# Nanobody swaps against a DUF2383 domain-containing protein

The target was a DUF2383 domain-containing protein from Gammaproteobacteria.

Target sequence: MGILRSAQQVALQELHQLAQESVDHYRDSAEFVDDSTAAQLFKRIADQRASLVANVAQAIRETGDLPAAPDADRETGEQLLHRLHAWFTADQTQDVLQQRLQAEEDLATALAENASDASDPAFQALHDQFATQISGTVQTLKQAIKS

Starting nanobody, numbered sequentially rather than by an antibody scheme: QVQLVESGGGLVQPGGSLRLSCAASGFSISGGNYVAVGWFRQAPGQGLEAVAAILGRGGLTYYADSVKGRFTISRDNSKNTLYLQMNSLRAEDTAVYYCAALIIDRSSGGRLFEYWGQGTLVTVSS

A model of the two together, with the target as the first chain:
Amino acid sequence: MGILRSAQQVALQELHQLAQESVDHYRDSAEFVDDSTAAQLFKRIADQRASLVANVAQAIRETGDLPAAPDADRETGEQLLHRLHAWFTADQTQDVLQQRLQAEEDLATALAENASDASDPAFQALHDQFATQISGTVQTLKQAIKS
Amino acid sequence: QVQLVESGGGLVQPGGSLRLSCAASGFSISGGNYVAVGWFRQAPGQGLEAVAAILGRGGLTYYADSVKGRFTISRDNSKNTLYLQMNSLRAEDTAVYYCAALIIDRSSGGRLFEYWGQGTLVTVSS
Repeated sequence: MGILRSAQQVALQELHQLAQESVDHYRDSAEFVDDSTAAQLFKRIADQRASLVANVAQAIRETGDLPAAPDADRETGEQLLHRLHAWFTADQTQDVLQQRLQAEEDLATALAENASDASDPAFQALHDQFATQISGTVQTLKQAIKS
Repeated sequence: QVQLVESGGGLVQPGGSLRLSCAASGFSISGGNYVAVGWFRQAPGQGLEAVAAILGRGGLTYYADSVKGRFTISRDNSKNTLYLQMNSLRAEDTAVYYCAALIIDRSSGGRLFEYWGQGTLVTVSS
């Protein structure tokens, strides 16, 4: 076993991982909260981010590499989230919104650190798309917290 | 074999602080979609109340309204240990505190299991 990835392939795989983890976390948050407006917001953010994941995955394939498979355990994880939700009687929506906002700001920092390692137009376009999504999502979450 | 062992309980004055620990074995507390861990308490003559929980994937945390702003749940994945930092303690926080875990066991077809520690007593009294 000695598959050596190029700097481009490494950068794309890291971008893919950051974006996919973000999708998973928003889907978990959507499943957990009782407030339907917040749940739909999280689902929309997850779907937007999933489109980016798909674009990054295609770029990975174009290098001759394979992107990570989708989370096969998603449905199993929903069972656990529903049981965890049943532990608590209080509405957790505002807490989840605050935690998603902090996580999105942390993601912006992680993405900025990822950008310094590769000069490639395809990577840079995807990186810029991701950064733009993060910025818009931060503003959307701040507005949701105020409402 | 899944085990959860609590420690750190004791007697403390109102306004004081304690940190509870829960040493986990037989599973990883950061196990992604397969795990959530948390704290429950039972005051004398009362039912169980969920206090706080942390989700393995992403580390999202949840709190009962009665403890928000005073208690902090955290974990140390390298020690496989769950913590509850309890600040600004009040008499109504007196209870036996239990560590609990929700675990999905893939080897049993994805069944969800619930595990409990034996509890640690916290007494808040002048």

All structures and outcomes below were computed, not measured.

## 1. R57→Y and L60→Y

In the binder's CDR2, R57 formed salt bridges with target D24, D28 and D71, touched H25 and sat near the like-charged R74. Binder L60 rested against target V96 and Q99. The paired swaps were expected to weaken the complex, so the starting design remained the current lead.

Y57 touched only target H25, while Y60 met H25 and Q99 and hydrogen-bonded to R100. Losing polar contact with the acidic patch probably outweighed these gains, though the round did not separate the swaps.

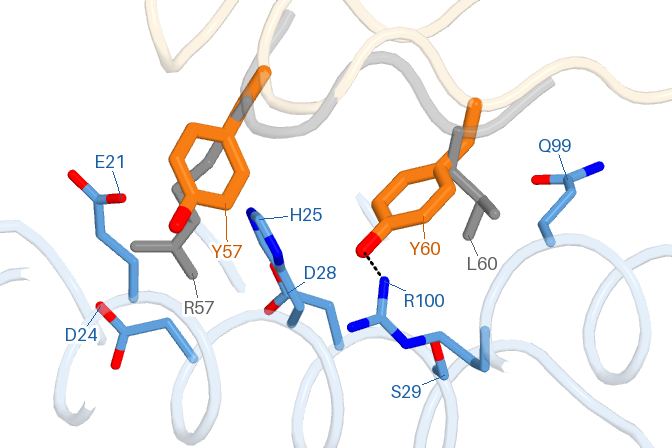
R57→Y and L60→Y, with old side chains in gray, new ones in orange, and target residues including D24, H25, D28 and R100 in blue. Only one of the repeated predictions is pictured each time, with dashes for its possible hydrogen bonds; the text goes by what most predictions agree on, which may be fewer bonds.

## 2. A36→Y and A53→R

Binder A36 in CDR1 touched target L84, and A53 in CDR2 lay against target W87 and F88. Computationally, the binder carrying both swaps bound very unfavorably compared with the current lead.

No reliable pose emerged. Either large side chain may have crowded a hydrophobic surface where a methyl group had fitted.

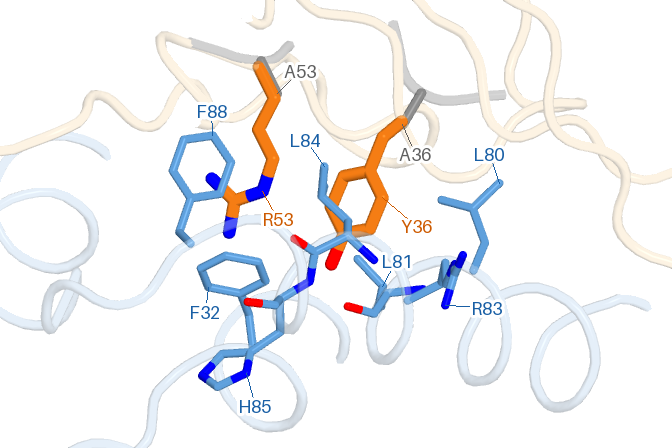
A36→Y and A53→R laid onto the earlier design's pose, near target L80, L84 and F88.

## 3. L55→R and L112→H

Binder L55 in CDR2 contacted target L81, while L112 in CDR3 covered target Q79, L80 and R83. With these swaps, predicted affinity fell sharply.

The variant could not be placed with confidence. Putting polar groups against the target's leucines plausibly cost hydrophobic contact, but neither swap was tested alone.

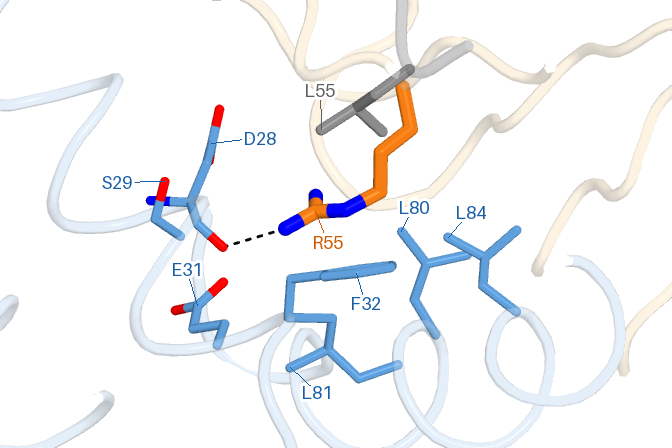
L55→R near target D28, F32, L81 and L84.

## 4. Y62→S and L112→Y

Binder Y62 in CDR2 sat among target F32, L84, F88 and Q92, and binder L112 lay along Q79, L80 and R83. On a quick computational pass, the pair seemed roughly binding-neutral, and it was not kept.

S62 retained target F32 and F88, and Y112 retained only R83. New contacts elsewhere, including binder L60 with target F32 and binder K68 with the target D91 backbone, may have offset the losses.

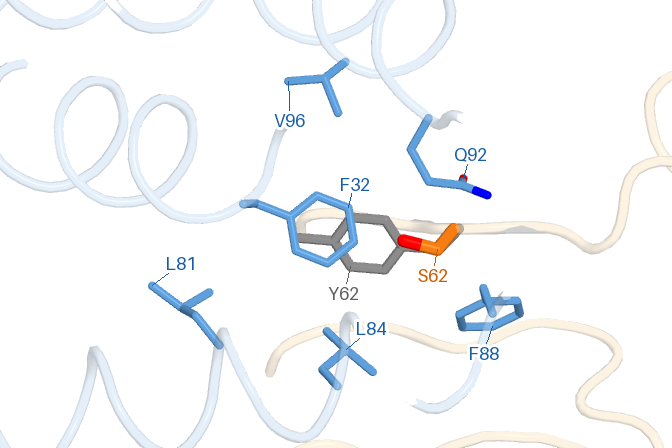
Y62→S among target F32, L84, F88 and Q92.

## 5. L102→G

Binder L102 in CDR3 nestled among target L80, R83, L84 and W87. Predicted binding after the swap to glycine was weaker than for the current lead.

The resulting pose was uncertain. Removing the side chain probably left a gap against this helix and may also have loosened the loop.

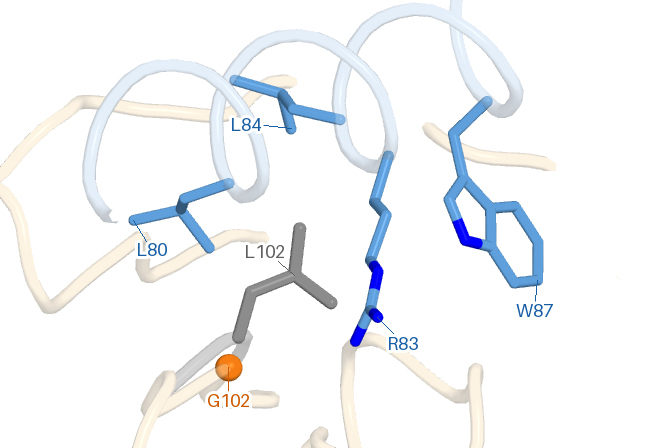
L102→G facing target L80, R83, L84 and W87.

## 6. Y62→L

This swap replaced the binder tyrosine that touched target F32, L84, F88 and Q92. In the model, Y62→L seemed to enhance affinity, and the variant became the current lead.

L62 kept the same partners, while binder L55 gained contact with target L84 and binder R57 lost contact with H25. Leucine may fit this mostly hydrophobic pocket more easily than a rigid ring bearing a hydroxyl.

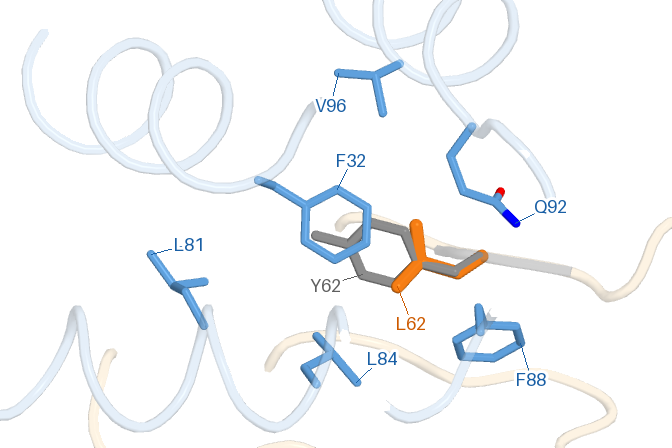
Y62→L among target F32, L84, F88 and Q92.

## 7. Y34→R

Binder Y34 in CDR1 leaned on target D73 and hydrogen-bonded to it. The swap to arginine was expected to strengthen the complex, and it joined Y62→L in the current lead.

R34 stayed against target D73 and formed a salt bridge with it, while binder N33 moved its hydrogen bond from target D71 to the D73 backbone. A positive charge likely suited this acidic loop.

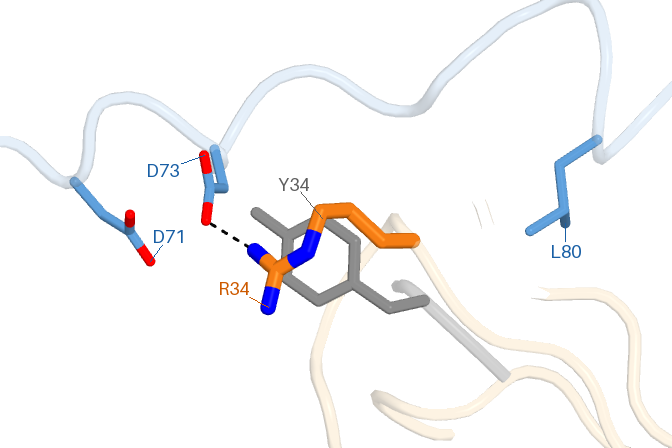
Y34→R beside target D71, D73 and L80.

## 8. R57→Y

Binder R57 now made salt bridges with target D24 and D28 and a backbone hydrogen bond to H25. Computationally, the binder with tyrosine here bound unfavorably compared with the current lead.

Y57 lay against target D24 and H25 but made none of those polar bonds. As in round 1, an aromatic ring appeared to be a poor substitute for bonding to the acidic patch.

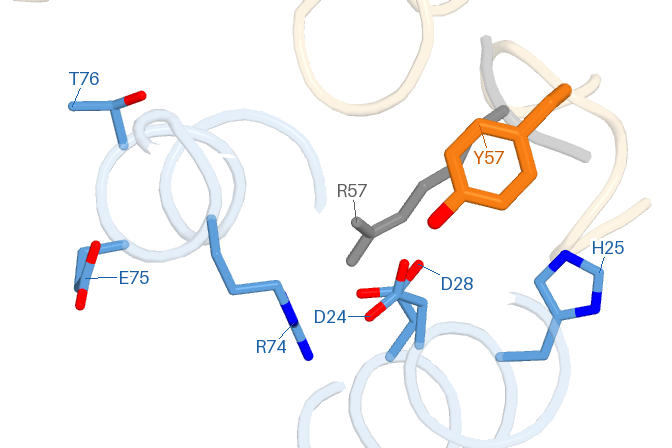
R57→Y near target D24, H25, D28 and R74.

## 9. R57→G and L60→S

Binder R57 engaged target D24, H25 and D28, and binder L60 now touched target F32 and V96. With both side chains cut back, modelled affinity fell far below that of the current lead.

There was no dependable pose to inspect. CDR2 probably lost polar and hydrophobic support together, in unknown proportions.

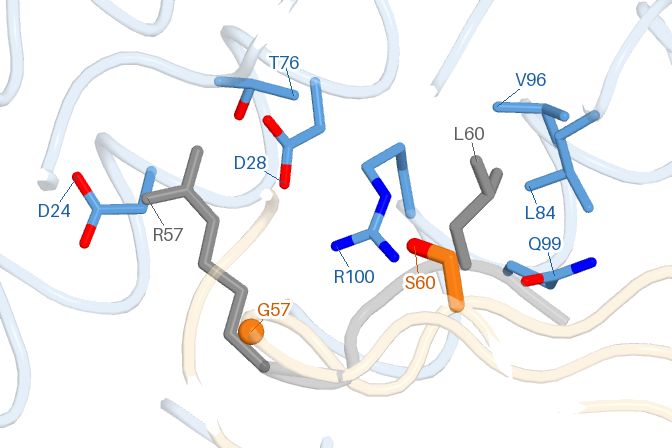
R57→G and L60→S laid onto the earlier design's pose, near target D24, D28, V96 and Q99.

## 10. L60→M and L112→Q

Binder L60 contacted target F32 and V96, and binder L112 contacted target Q79 and R83. A quick computational pass suggested that the pair hurt binding badly.

M60 kept only target F32 and Q112 only R83, and backbone hydrogen bonds from binder R57 to target H25 and from binder G59 to target R100 disappeared. Leucine's branched shape may have seated one or both loops better than these flexible replacements.

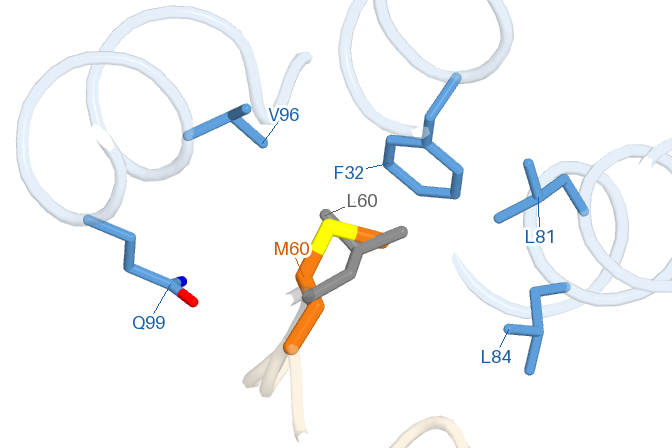
L60→M near target F32, V96 and Q99.

## 11. L62→T and L112→I

Binder L62 occupied the pocket of target F32, L84, F88 and Q92, while binder L112 touched Q79 and R83. Computed binding after these swaps was weaker than for the current lead.

T62 hydrogen-bonded to target Q92 but lost L84, as did binder A36, while I112 added target L80. Poorer coverage of L84 may have contributed, although a similar loss was tolerated in round 4, and both rounds also changed position 112.

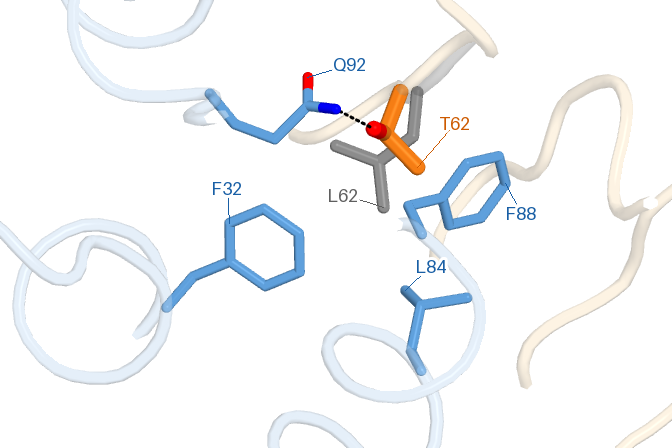
L62→T among target F32, L84, F88 and Q92.

## 12. G58→E

Binder G58 in CDR2 only grazed target H25 and D28. G58→E seemed to diminish predicted affinity, and the current lead stood.

E58 merely brushed target H25, and binder R57 lost its salt bridge to D24. An added negative charge near the target's aspartates could explain this, as could the loss of glycine's flexibility.

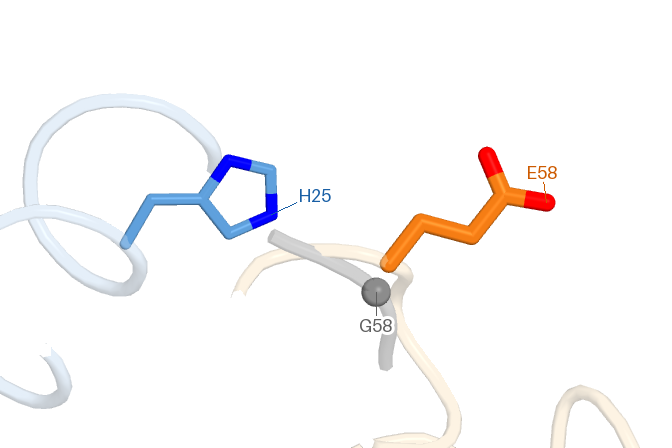
G58→E beside target H25.

## 13. G32→S and R57→N

Binder G32 in CDR1 had no consistent target contact, whereas R57 paired with target D24 and D28 and bonded through its backbone to H25. Together, the swaps were expected to strengthen the complex greatly, and both were carried into the current lead.

S32 also lacked a steady partner, while N57 kept the backbone bond to target H25 and hydrogen-bonded to D28. Binder N33 now touched and hydrogen-bonded to target D28 too, and binder R34 gained a salt bridge with target D71. The shorter asparagine may have made room for this network, or serine may have reshaped CDR1; neither swap was isolated.

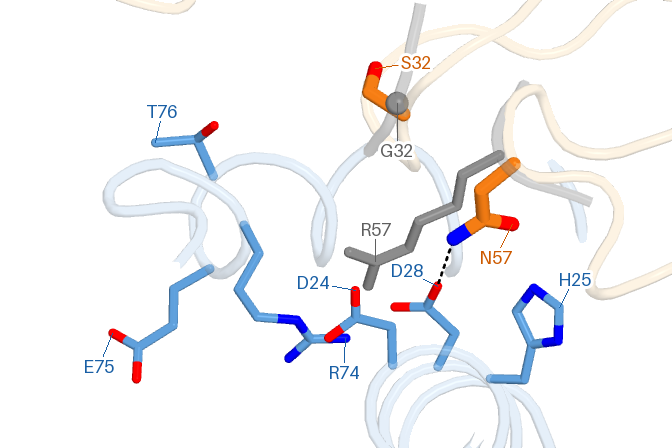
G32→S and R57→N with target D24, H25, D28 and R74.

## 14. G59→H

Binder G59 in CDR2 made a backbone hydrogen bond to target R100. Computationally, the histidine variant bound far less favorably than the current lead.

H59 kept that bond and added packing and a hydrogen bond with target H25. However, binder N33 no longer rested on target D28, and binder R34 moved its salt bridge from target D71 to D73. The local gain apparently came at the expense of the CDR1 network.

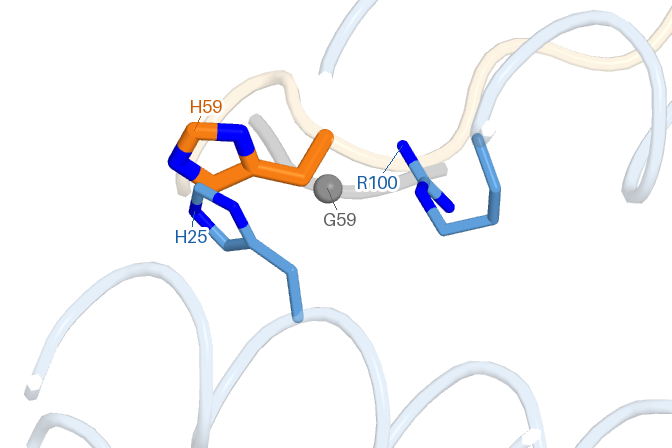
G59→H with target H25 and R100.

## 15. L62→Y and A100→M

Binder L62 touched target F32, L84, F88 and Q92, and A100 in CDR3 sat against target W87. With these larger residues, predicted affinity dropped steeply from the current lead.

Y62 lacked contact with target Q92, M100 still met W87, and binder N33 lost its bonds to target D28 and the R74 backbone. Round 6 suggested that restoring tyrosine explained part of the drop, and methionine's bulk may have added to it.

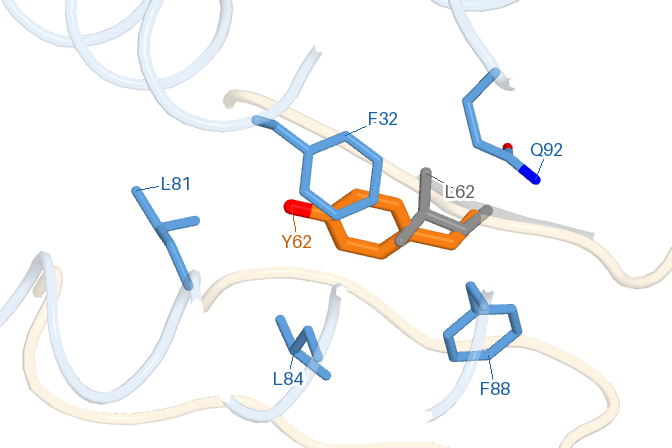
L62→Y among target F32, L84, F88 and Q92.

## 16. G59→P

This swap replaced the binder glycine whose backbone bonded to target R100. Modelled binding after G59→P was much weaker than for the current lead.

P59 pressed against target H25 and D28 without the R100 bond. Binder N33 lost target D28, and binder R34 again traded D71 for D73. Since histidine and proline both disturbed CDR1, this position probably needed glycine's small size or backbone freedom.

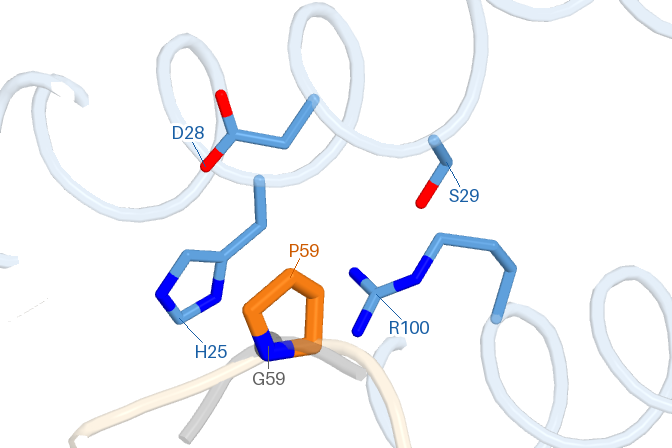
G59→P near target H25, D28, S29 and R100.

## 17. V35→F and A100→S

Binder V35 in CDR1 made only glancing contact with target L80, and binder A100 rested on target W87. The pair seemed to diminish computed affinity, leaving the current lead in place.

F35 still scarcely reached target L80, and S100 largely lost W87. Binder N33 let go of target D28, while binder R34 bridged to D28 and approached the positive target R74. Either a displaced CDR1 or poorer packing against the tryptophan could have been responsible.

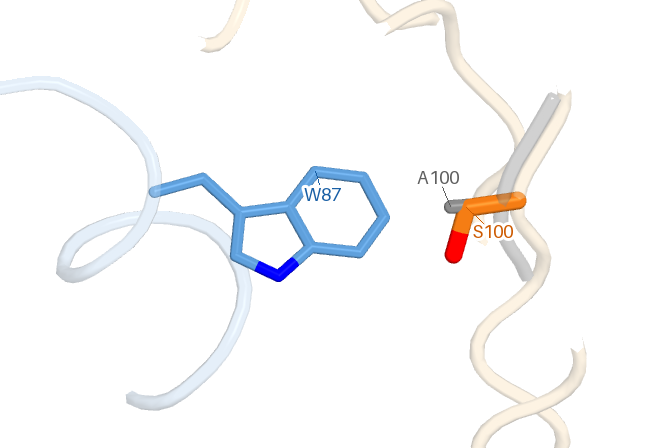
A100→S beside target W87.

## The final design

The best design came from round 13 and carried G32→S, Y34→R, R57→N and Y62→L. It was predicted to bind far better than the starting nanobody, with a confidently modelled interface.

Final sequence: QVQLVESGGGLVQPGGSLRLSCAASGFSISGSNRVAVGWFRQAPGQGLEAVAAILGNGGLTLYADSVKGRFTISRDNSKNTLYLQMNSLRAEDTAVYYCAALIIDRSSGGRLFEYWGQGTLVTVSS

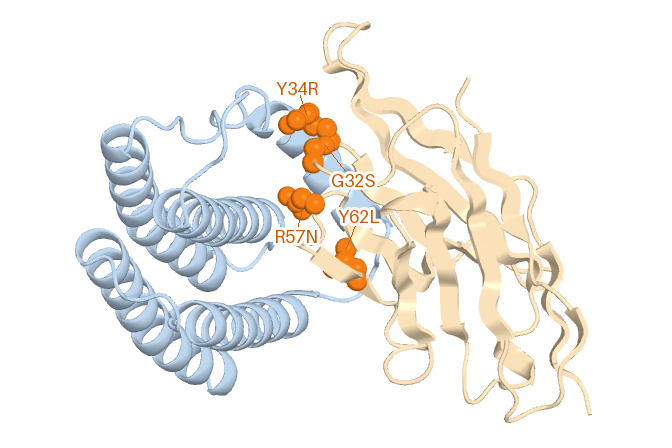
The whole final complex, with the target in pale blue, the binder in pale orange and side chains that differ from the start as orange spheres.

## What this target wants from a binder

The predictions favored close hydrophobic coverage of target F32, L80, L81, L84, W87, F88 and V96. Binder leucines at 55, 60, 62, 102 and 112 supplied much of it, alongside F40 and small alanines at 36, 50, 53 and 100. Single swaps supported leucine at 62 and 102; evidence for the others came from paired swaps or contacts alone.

Around that core, the models favored arginine at binder 34 for target D71 and D73, and asparagines at binder 33 and 57 for target D28, with N57 tested only alongside S32. Binder K68, R106 and E114 added salt bridges to target D95, D73 and R83, respectively.

The predictions also favored keeping glycine at binder 58 and 59. They argued against tyrosine at 57, against stripping the side chain from 102, and, less directly, against enlarging the alanines at 36, 53 and 100. New local contacts did not pay off when binder N33 lost its seat against target D28.